# Substitutions in a nanobody against a SpoIIAA-like protein

Target, a SpoIIAA-like protein from Pseudomonadota: MSVRFTIDHAARFVHAVAEGVCTLKDLEDYLDQIVVQGAMPYRKLWDCSQAKYQYTDADVMEVGARVSVYANMDPRGPIAIVATSPSTIEASLRFANLGGAKRPVKVFSTEAEARRWLFSQPEN

Starting nanobody (both chains numbered sequentially): QVQLVESGGGLVQAGDSLRLSCAASGRTSRLKAVGWFRQALGKEREFVAVILWLFGTTYYTDSVKGRFTISRDNAKNTVYLQMNSLKPEDTAVYYCARLVNVRGSNQYDPSSYDYWGQGTQVTVSS

This is the structural model for those sequences.
Amino acid sequence: MSVRFTIDHAARFVHAVAEGVCTLKDLEDYLDQIVVQGAMPYRKLWDCSQAKYQYTDADVMEVGARVSVYANMDPRGPIAIVATSPSTIEASLRFANLGGAKRPVKVFSTEAEARRWLFSQPEN
Amino acid sequence: QVQLVESGGGLVQAGDSLRLSCAASGRTSRLKAVGWFRQALGKEREFVAVILWLFGTTYYTDSVKGRFTISRDNAKNTVYLQMNSLKPEDTAVYYCARLVNVRGSNQYDPSSYDYWGQGTQVTVSS
Repeated sequence: MSVRFTIDHAARFVHAVAEGVCTLKDLEDYLDQIVVQGAMPYRKLWDCSQAKYQYTDADVMEVGARVSVYANMDPRGPIAIVATSPSTIEASLRFANLGGAKRPVKVFSTEAEARRWLFSQPEN
Repeated sequence: QVQLVESGGGLVQAGDSLRLSCAASGRTSRLKAVGWFRQALGKEREFVAVILWLFGTTYYTDSVKGRFTISRDNAKNTVYLQMNSLKPEDTAVYYCARLVNVRGSNQYDPSSYDYWGQGTQVTVSS
């Protein structure tokens, strides 16, 4: 299991950690949960520092098309990404921007900086 | 308005298999999950299985893992529950349900579901 996450409804906060080889199924499982639990508007902290991604641009586009069905009902909350390598940063940003979402997204080299920025954002 | 109709229940012996079907009349836009729940005589309705609609992720209660499989046929607007190696403790009325409106809870809770079928009886004898 390369993606672990918790959804805190009281705090309206999602913490996800991606480690090792992350497959398309790992991301789909995550998104299924975000949608079914109503967490699309929550603040999201993505720790991608140890992640490598095993899917294509075409895969990401198809996922984005499916997710867009839900975008107009639930505004998407801000995402803070922890990542340092250029390829991981690029892949994480591509995933964060699925379905043409317009929401704050920012990359940080440390979790501490990511959390400070994330919780400074307006709530949805 | 969506109407859900379960079918496929019946009386079988322990070890037998059944396949339940849940057909929906009409479309449910923004469908998020379809679940199966069961209610044994004198007990509360309990979670059995769910399929999440966006990507098809499935979850099962522990007592049915490895024996039951939830699946879907989008062309027929139908969800199935294949029940293998049935046991007397599986005896219950089985209900299908659709989750459309999110309430900040999870897919295991019956109160999260908007639309329910009338139920189909499954009876497993020794």

All structures and changes in binding were predicted by computation, not measured.

## Design 1: T57S

Binder Thr57, in CDR2, hydrogen-bonded to target Asp29 and Asp32. Judged against the starting sequence, T57S conferred improved predicted binding. Serine kept those bonds, and binder Gln107 gained one to target Gln33. The hydroxyl may have fitted better without threonine's methyl group. This became the parent sequence.

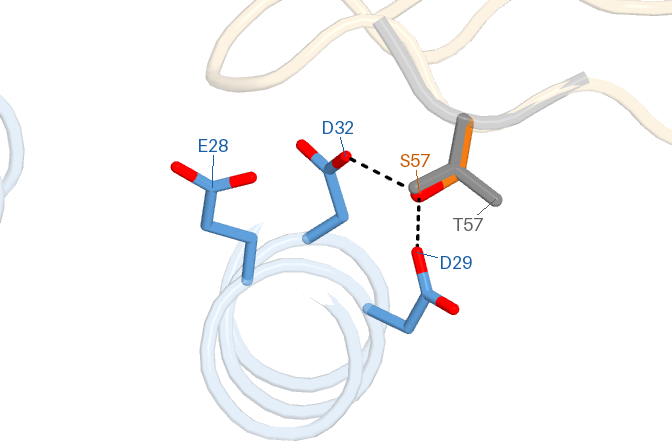
T57S near target Glu28, Asp29 and Asp32, with the old side chain gray, the new one orange and target residues blue. Each close-up shows one of several predicted models, with close polar atoms joined by dashes; the description keeps to bonds found in a majority of the models.

## Design 2: Y108H

Binder Tyr108, in CDR3, grazed target Gln33. What Y108H did, basically, was leave predicted binding as it was. Histidine made no lasting contact, and binder Gln107 lost hold of target Gln33 and Val36, suggesting that these contacts mattered little. The parent sequence stayed.

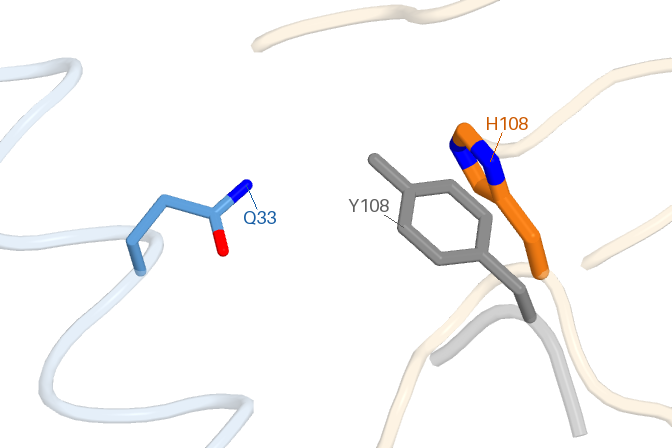
Y108H near target Gln33.

## Design 3: L54M and F55K

In CDR2, Leu54 lay against target Val35, Arg66, Val67 and Tyr70, and Phe55 against target Glu28, Leu31, Asp32, Val63, Arg66 and Val67. For L54M with F55K, predicted binding was far lower, and the pair was dropped. No reliable complex emerged. Lysine probably suited this partly hydrophobic patch poorly, although methionine may have contributed.

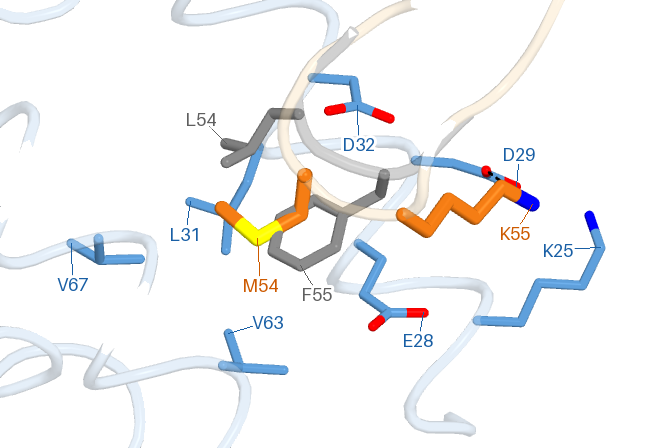
L54M and F55K near target Glu28, Leu31, Asp32, Val63 and Val67.

## Design 4: L31I and F55Q

Binder Leu31, in CDR1, made a backbone hydrogen bond to target Tyr70, while Phe55 occupied its patch between target helices. The L31I/F55Q variant suffered a large loss in predicted affinity and was discarded. Its placement was uncertain. Since isoleucine retains the backbone bonding groups, exchanging the aromatic ring for a polar amide seemed the likelier cause.

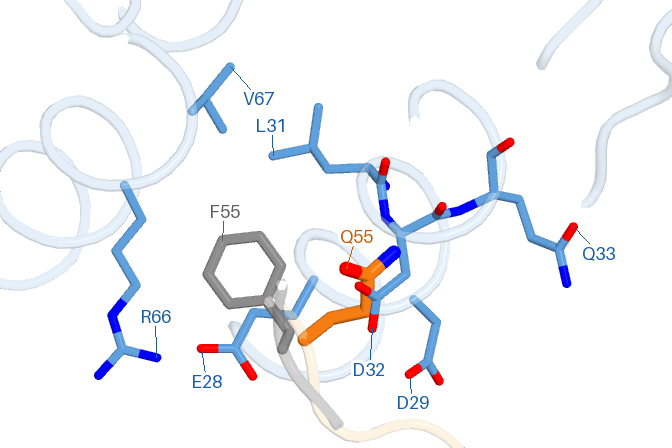
F55Q near target Leu31, Asp32, Arg66 and Val67, with the variant overlaid on the earlier pose.

## Design 5: L54I and S105I

Binder Leu54 rested against target Val35, Arg66, Val67 and Tyr70, and Ser105, in CDR3, brushed target His9 and Gln37. When L54I with S105I was examined, the result was a predicted gain over the parent sequence, which it replaced.

Ile54 kept all but the Val67 contact, and Ile105 remained peripheral. Binder Val102 shifted from target Gln37 to Val36, while binder Asn106 and Gln107 engaged Gln37. Isoleucine's branching may have seated CDR2 better, but neither substitution was tested alone.

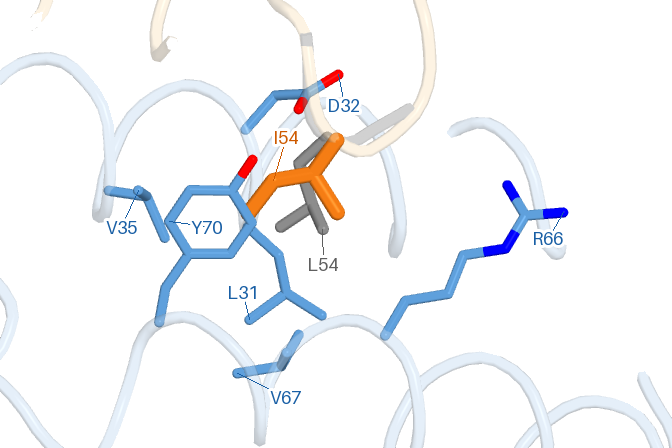
L54I near target Val35, Arg66, Val67 and Tyr70.

## Design 6: R30I and L52R

Binder Arg30, in CDR1, hydrogen-bonded to the backbone of target Val69 and touched Met73. Leu52, in CDR2, covered target Asp32, Gln33 and Val36. Compared with the parent sequence, the binder carrying R30I and L52R showed a large loss of predicted affinity and was set aside.

Ile30 met target Val69, Tyr70 and Met73 without the hydrogen bond, and Arg52 formed no salt bridge with target Asp32. Binder Ser57 lost its bond to target Asp29, and binder Asn106 and Gln107 released Gln37. The long, charged arginine may have unsettled its neighbors.

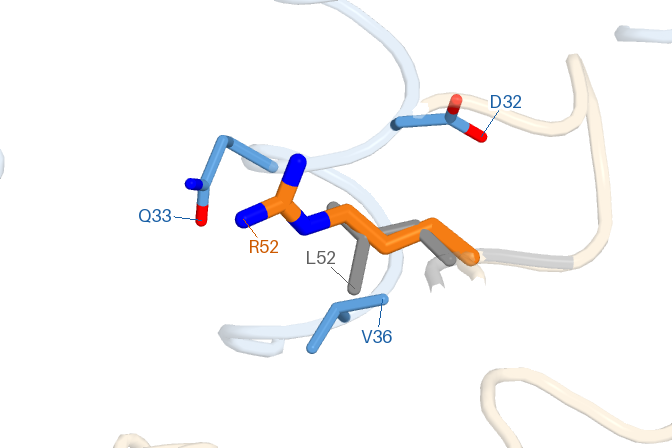
L52R near target Asp32, Gln33 and Val36.

## Design 7: L52F, I105W and N106E

Binder Leu52 sat against target Asp32, Gln33 and Val36, Ile105 skimmed target His9, Val36 and Gln37, and Asn106 touched Gln37. Judged against the parent sequence, L52F, I105W and N106E together greatly diminished predicted binding and were not kept. The complex could not be modelled confidently. Crowding by the larger rings was plausible, as was a penalty for the new charge.

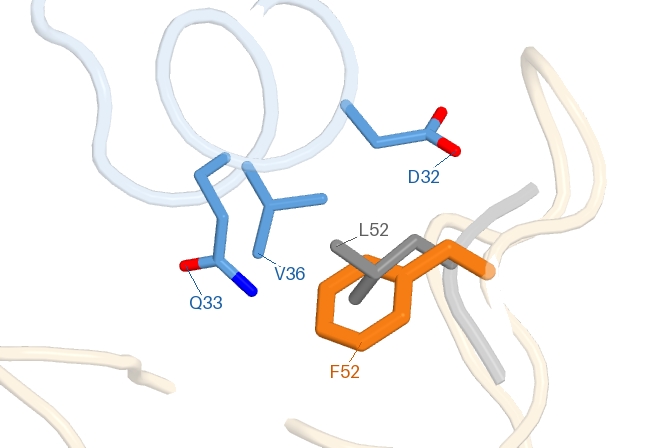
L52F near target Asp32, Gln33 and Val36.

## Design 8: I54S and Y108T

Binder Ile54 contacted target Val35, Arg66 and Tyr70 and made a backbone bond to Asp32, while Tyr108 grazed target Gln33. What I54S and Y108T did was sharply reduce predicted binding, so the parent sequence stood.

The nanobody adopted a different pose, with Ser54 only brushing target Val69, Tyr70 and Met73, and Thr108 brushing Val36. Position 108 had tolerated histidine, so lost hydrophobic bulk at 54 was the stronger suspect.

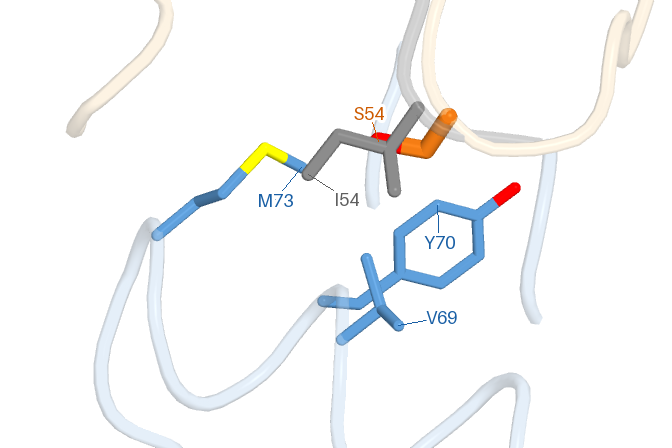
I54S near target Val69, Tyr70 and Met73, with the parent binder overlaid on the variant's pose.

## Design 9: L52I, I54N and Y59R

In CDR2, Leu52 touched target Asp32, Gln33 and Val36, Ile54 met Val35, Arg66 and Tyr70, and Tyr59 leaned on Gln33. For L52I, I54N and Y59R combined, predicted binding was lower, and none was retained.

Arg59 formed a salt bridge with target Asp29, and binder Ile105 engaged target His9. However, Ile52 lost Gln33, Asn54 lost Val35, and binder Lys32 and Leu99 left target Val36. Poorer coverage of the valines may have outweighed the new contacts.

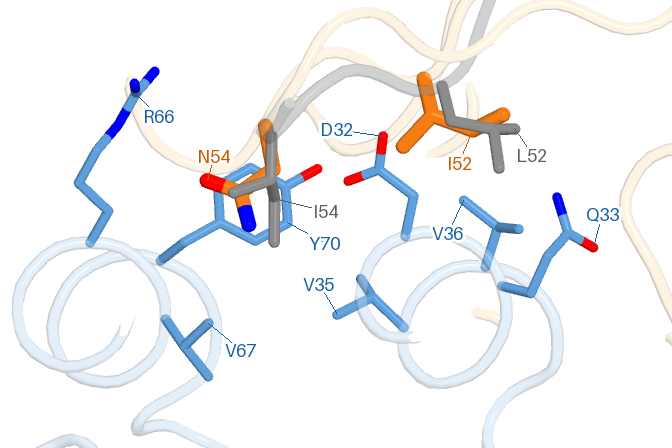
I54N and L52I near target Asp32, Val35, Val36, Arg66 and Tyr70.

## Design 10: L52N and F55M

Binder Leu52 covered target Val36, and Phe55 reached target Leu31, Val63 and Val67. The L52N/F55M variant showed a steep fall in predicted affinity and was dropped. No dependable binding mode was found. Asparagine is polar and methionine lacks a rigid ring, so either could have weakened the nonpolar packing.

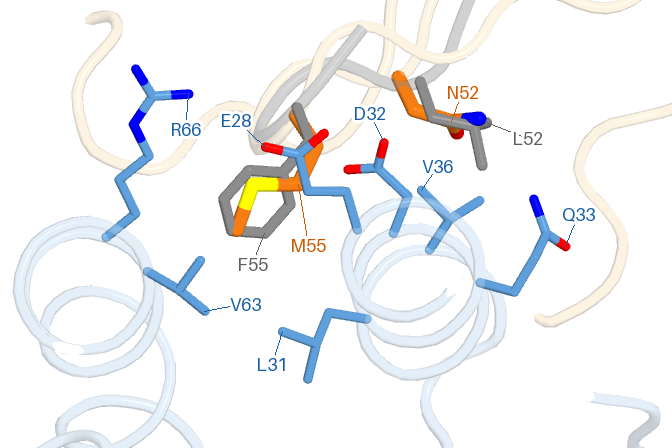
F55M and L52N near target Leu31, Asp32, Val36 and Val63.

## Design 11: G56K

Binder Gly56, in CDR2, made a backbone hydrogen bond to target Asp32. When G56K was examined, the result was a predicted loss relative to the parent sequence, which stayed. Lysine only grazed Asp32 despite its opposite charge, and the bond disappeared. Glycine probably allowed a backbone shape that lysine could not easily adopt.

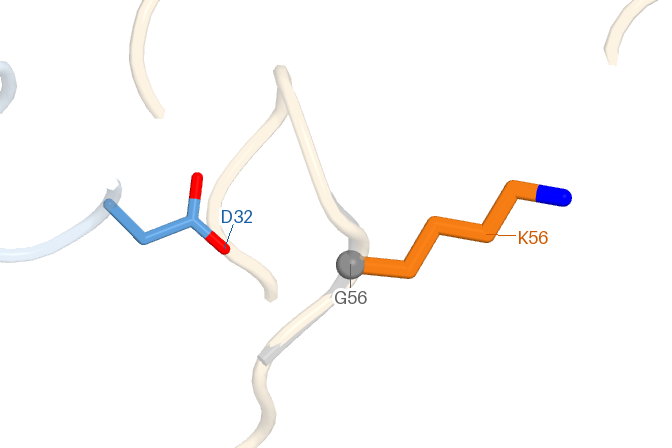
G56K near target Asp32.

## Design 12: G56D, Y59D and N106I

Binder Gly56 bonded to target Asp32, Tyr59 touched Gln33, and Asn106 touched Gln37. Compared with the parent sequence, the binder carrying G56D, Y59D and N106I showed far weaker predicted affinity and was discarded. Its position on the target was unresolved. The new aspartates were probably repelled by target Asp29 and Asp32, though individual effects could not be separated.

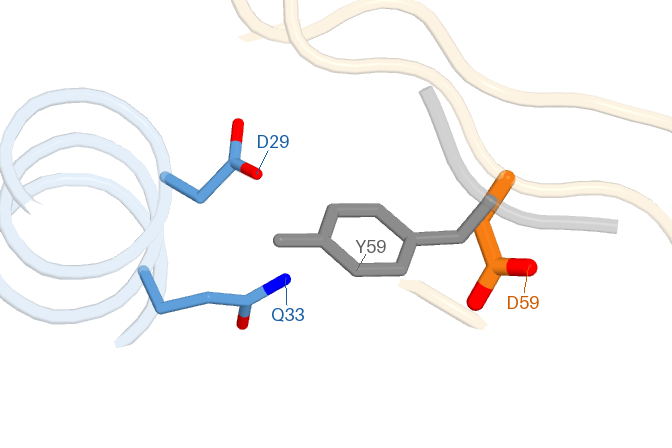
Y59D near target Asp29 and Gln33.

## Design 13: I54L and S57T

Binder Ile54 lay against target Val35, Arg66 and Tyr70, and Ser57 hydrogen-bonded to target Asp29 and Asp32. Judged against the parent sequence, the reversions I54L and S57T conferred greatly diminished predicted binding and were not adopted.

Leu54 lost Val35 but added a backbone bond to Arg66, and Thr57 kept the hydrogen bonds. These modest differences did not explain so large a drop.

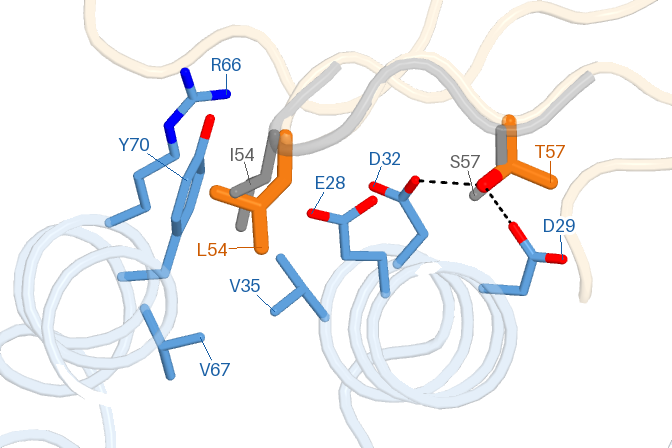
I54L and S57T near target Asp29, Asp32, Val35, Arg66 and Tyr70.

## Design 14: L31P, N101E and I105S

Binder Leu31 made a backbone bond to target Tyr70. In CDR3, Asn101 had no lasting contact, and Ile105 skimmed target His9, Val36 and Gln37. What L31P, N101E and I105S did together was boost predicted binding, giving a new parent sequence.

Neither Pro31 nor Glu101 held the target, and Ser105 stayed peripheral. Binder Arg30 moved from target Met73 to Tyr70. Proline may have stiffened CDR1 usefully, but the contacts offered no clear explanation.

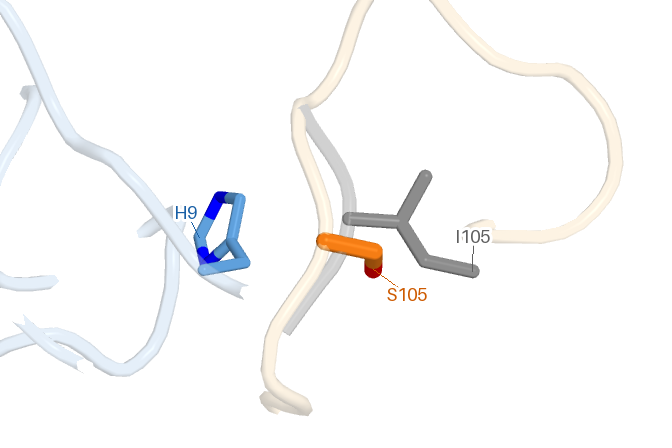
I105S near target His9.

## Design 15: R30T and F55Y

Binder Arg30 now rested on target Tyr70, and Phe55 still lay against target Leu31, Val63 and Val67. For R30T with F55Y, predicted binding was much lower, and the parent sequence remained. No trustworthy pose resulted. Tyrosine's hydroxyl may have fitted poorly in the patch, or shortening residue 30 may have cost its contact.

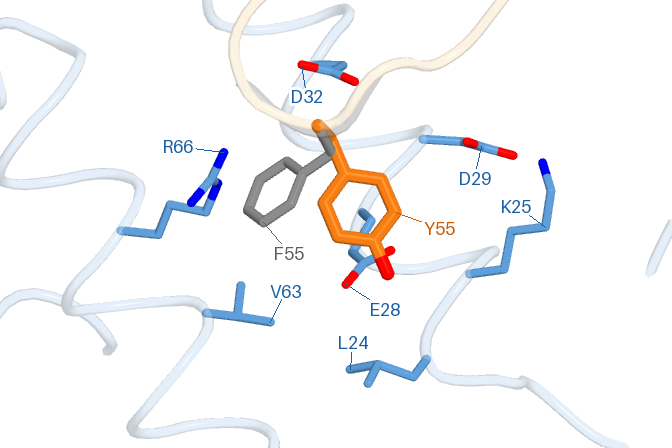
F55Y near target Glu28, Asp32, Val63 and Arg66, with the variant overlaid on the earlier pose.

## Design 16: S57T and N106D

Binder Ser57 bonded to target Asp29 and Asp32, and Asn106 touched target Gln37. The S57T/N106D variant had a large loss in predicted affinity and was set aside. Both new residues kept the old contacts, leaving the drop unexplained by contacts alone. Threonine's disadvantage in design 1 suggested it was partly responsible.

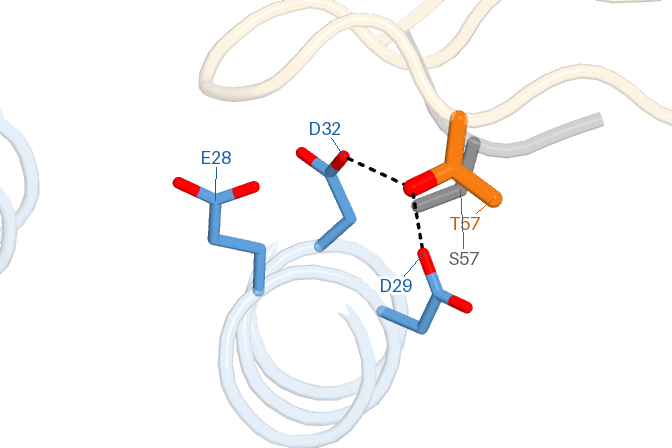
S57T near target Glu28, Asp29 and Asp32.

## Design 17: S57I

Binder Ser57 sat against target Asp29 and Asp32, hydrogen-bonding to both. When S57I was examined, the result was a large predicted loss relative to the parent sequence, which was kept. The binder could not be placed reliably. Isoleucine removed the hydroxyl and probably forced nonpolar bulk against the carboxylates.

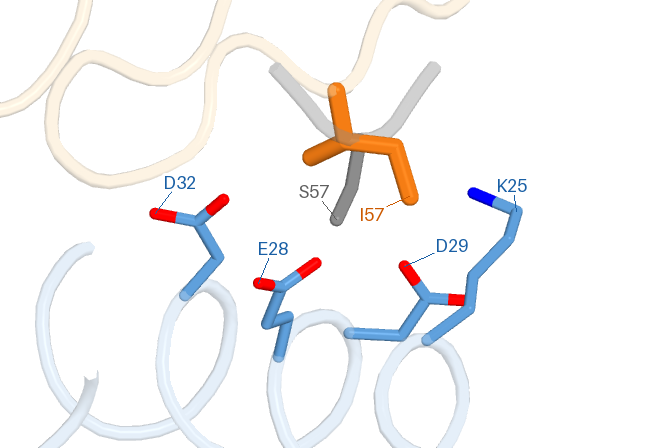
S57I near target Glu28, Asp29 and Asp32.

## What the target wants from a binder

Design 14 was the best overall, carrying L31P, L54I, T57S and N101E. It had a confidently modelled interface and far better predicted binding than the start.

Final sequence: QVQLVESGGGLVQAGDSLRLSCAASGRTSRPKAVGWFRQALGKEREFVAVILWIFGSTYYTDSVKGRFTISRDNAKNTVYLQMNSLKPEDTAVYYCARLVEVRGSNQYDPSSYDYWGQGTQVTVSS

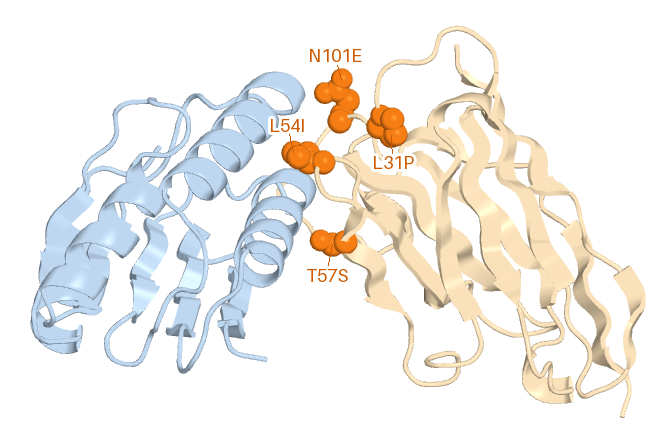
The final complex, with the target pale blue, the binder pale orange and side chains differing from the start as orange spheres.

The predictions favored an interface carried by CDR2, with a small polar stretch around target Asp32. Gly56 supplied a backbone bond there, and Ser57 offered a compact hydroxyl to both Asp29 and Asp32. Single substitutions supported these preferences most directly.

Beside this stretch, the predictions favored hydrophobic side chains: Leu52 over target Val36, Ile54 against Val35 and Tyr70, and Phe55 against Leu31, Val63 and Val67. Every replacement of Phe55 left the pose uncertain, although each came with another substitution. Binder Tyr59, Asn106 and Gln107 added neutral polar partners for target Gln33 and Gln37, while positions 105 and 108 seemed more permissive.

The predictions argued against extra bulk at binder positions 56 and 57. Less conclusively, they disfavored polar or charged residues at 52, 54 and 55, acidic residues facing the target's aspartates, and trading hydrophobic coverage for a salt bridge.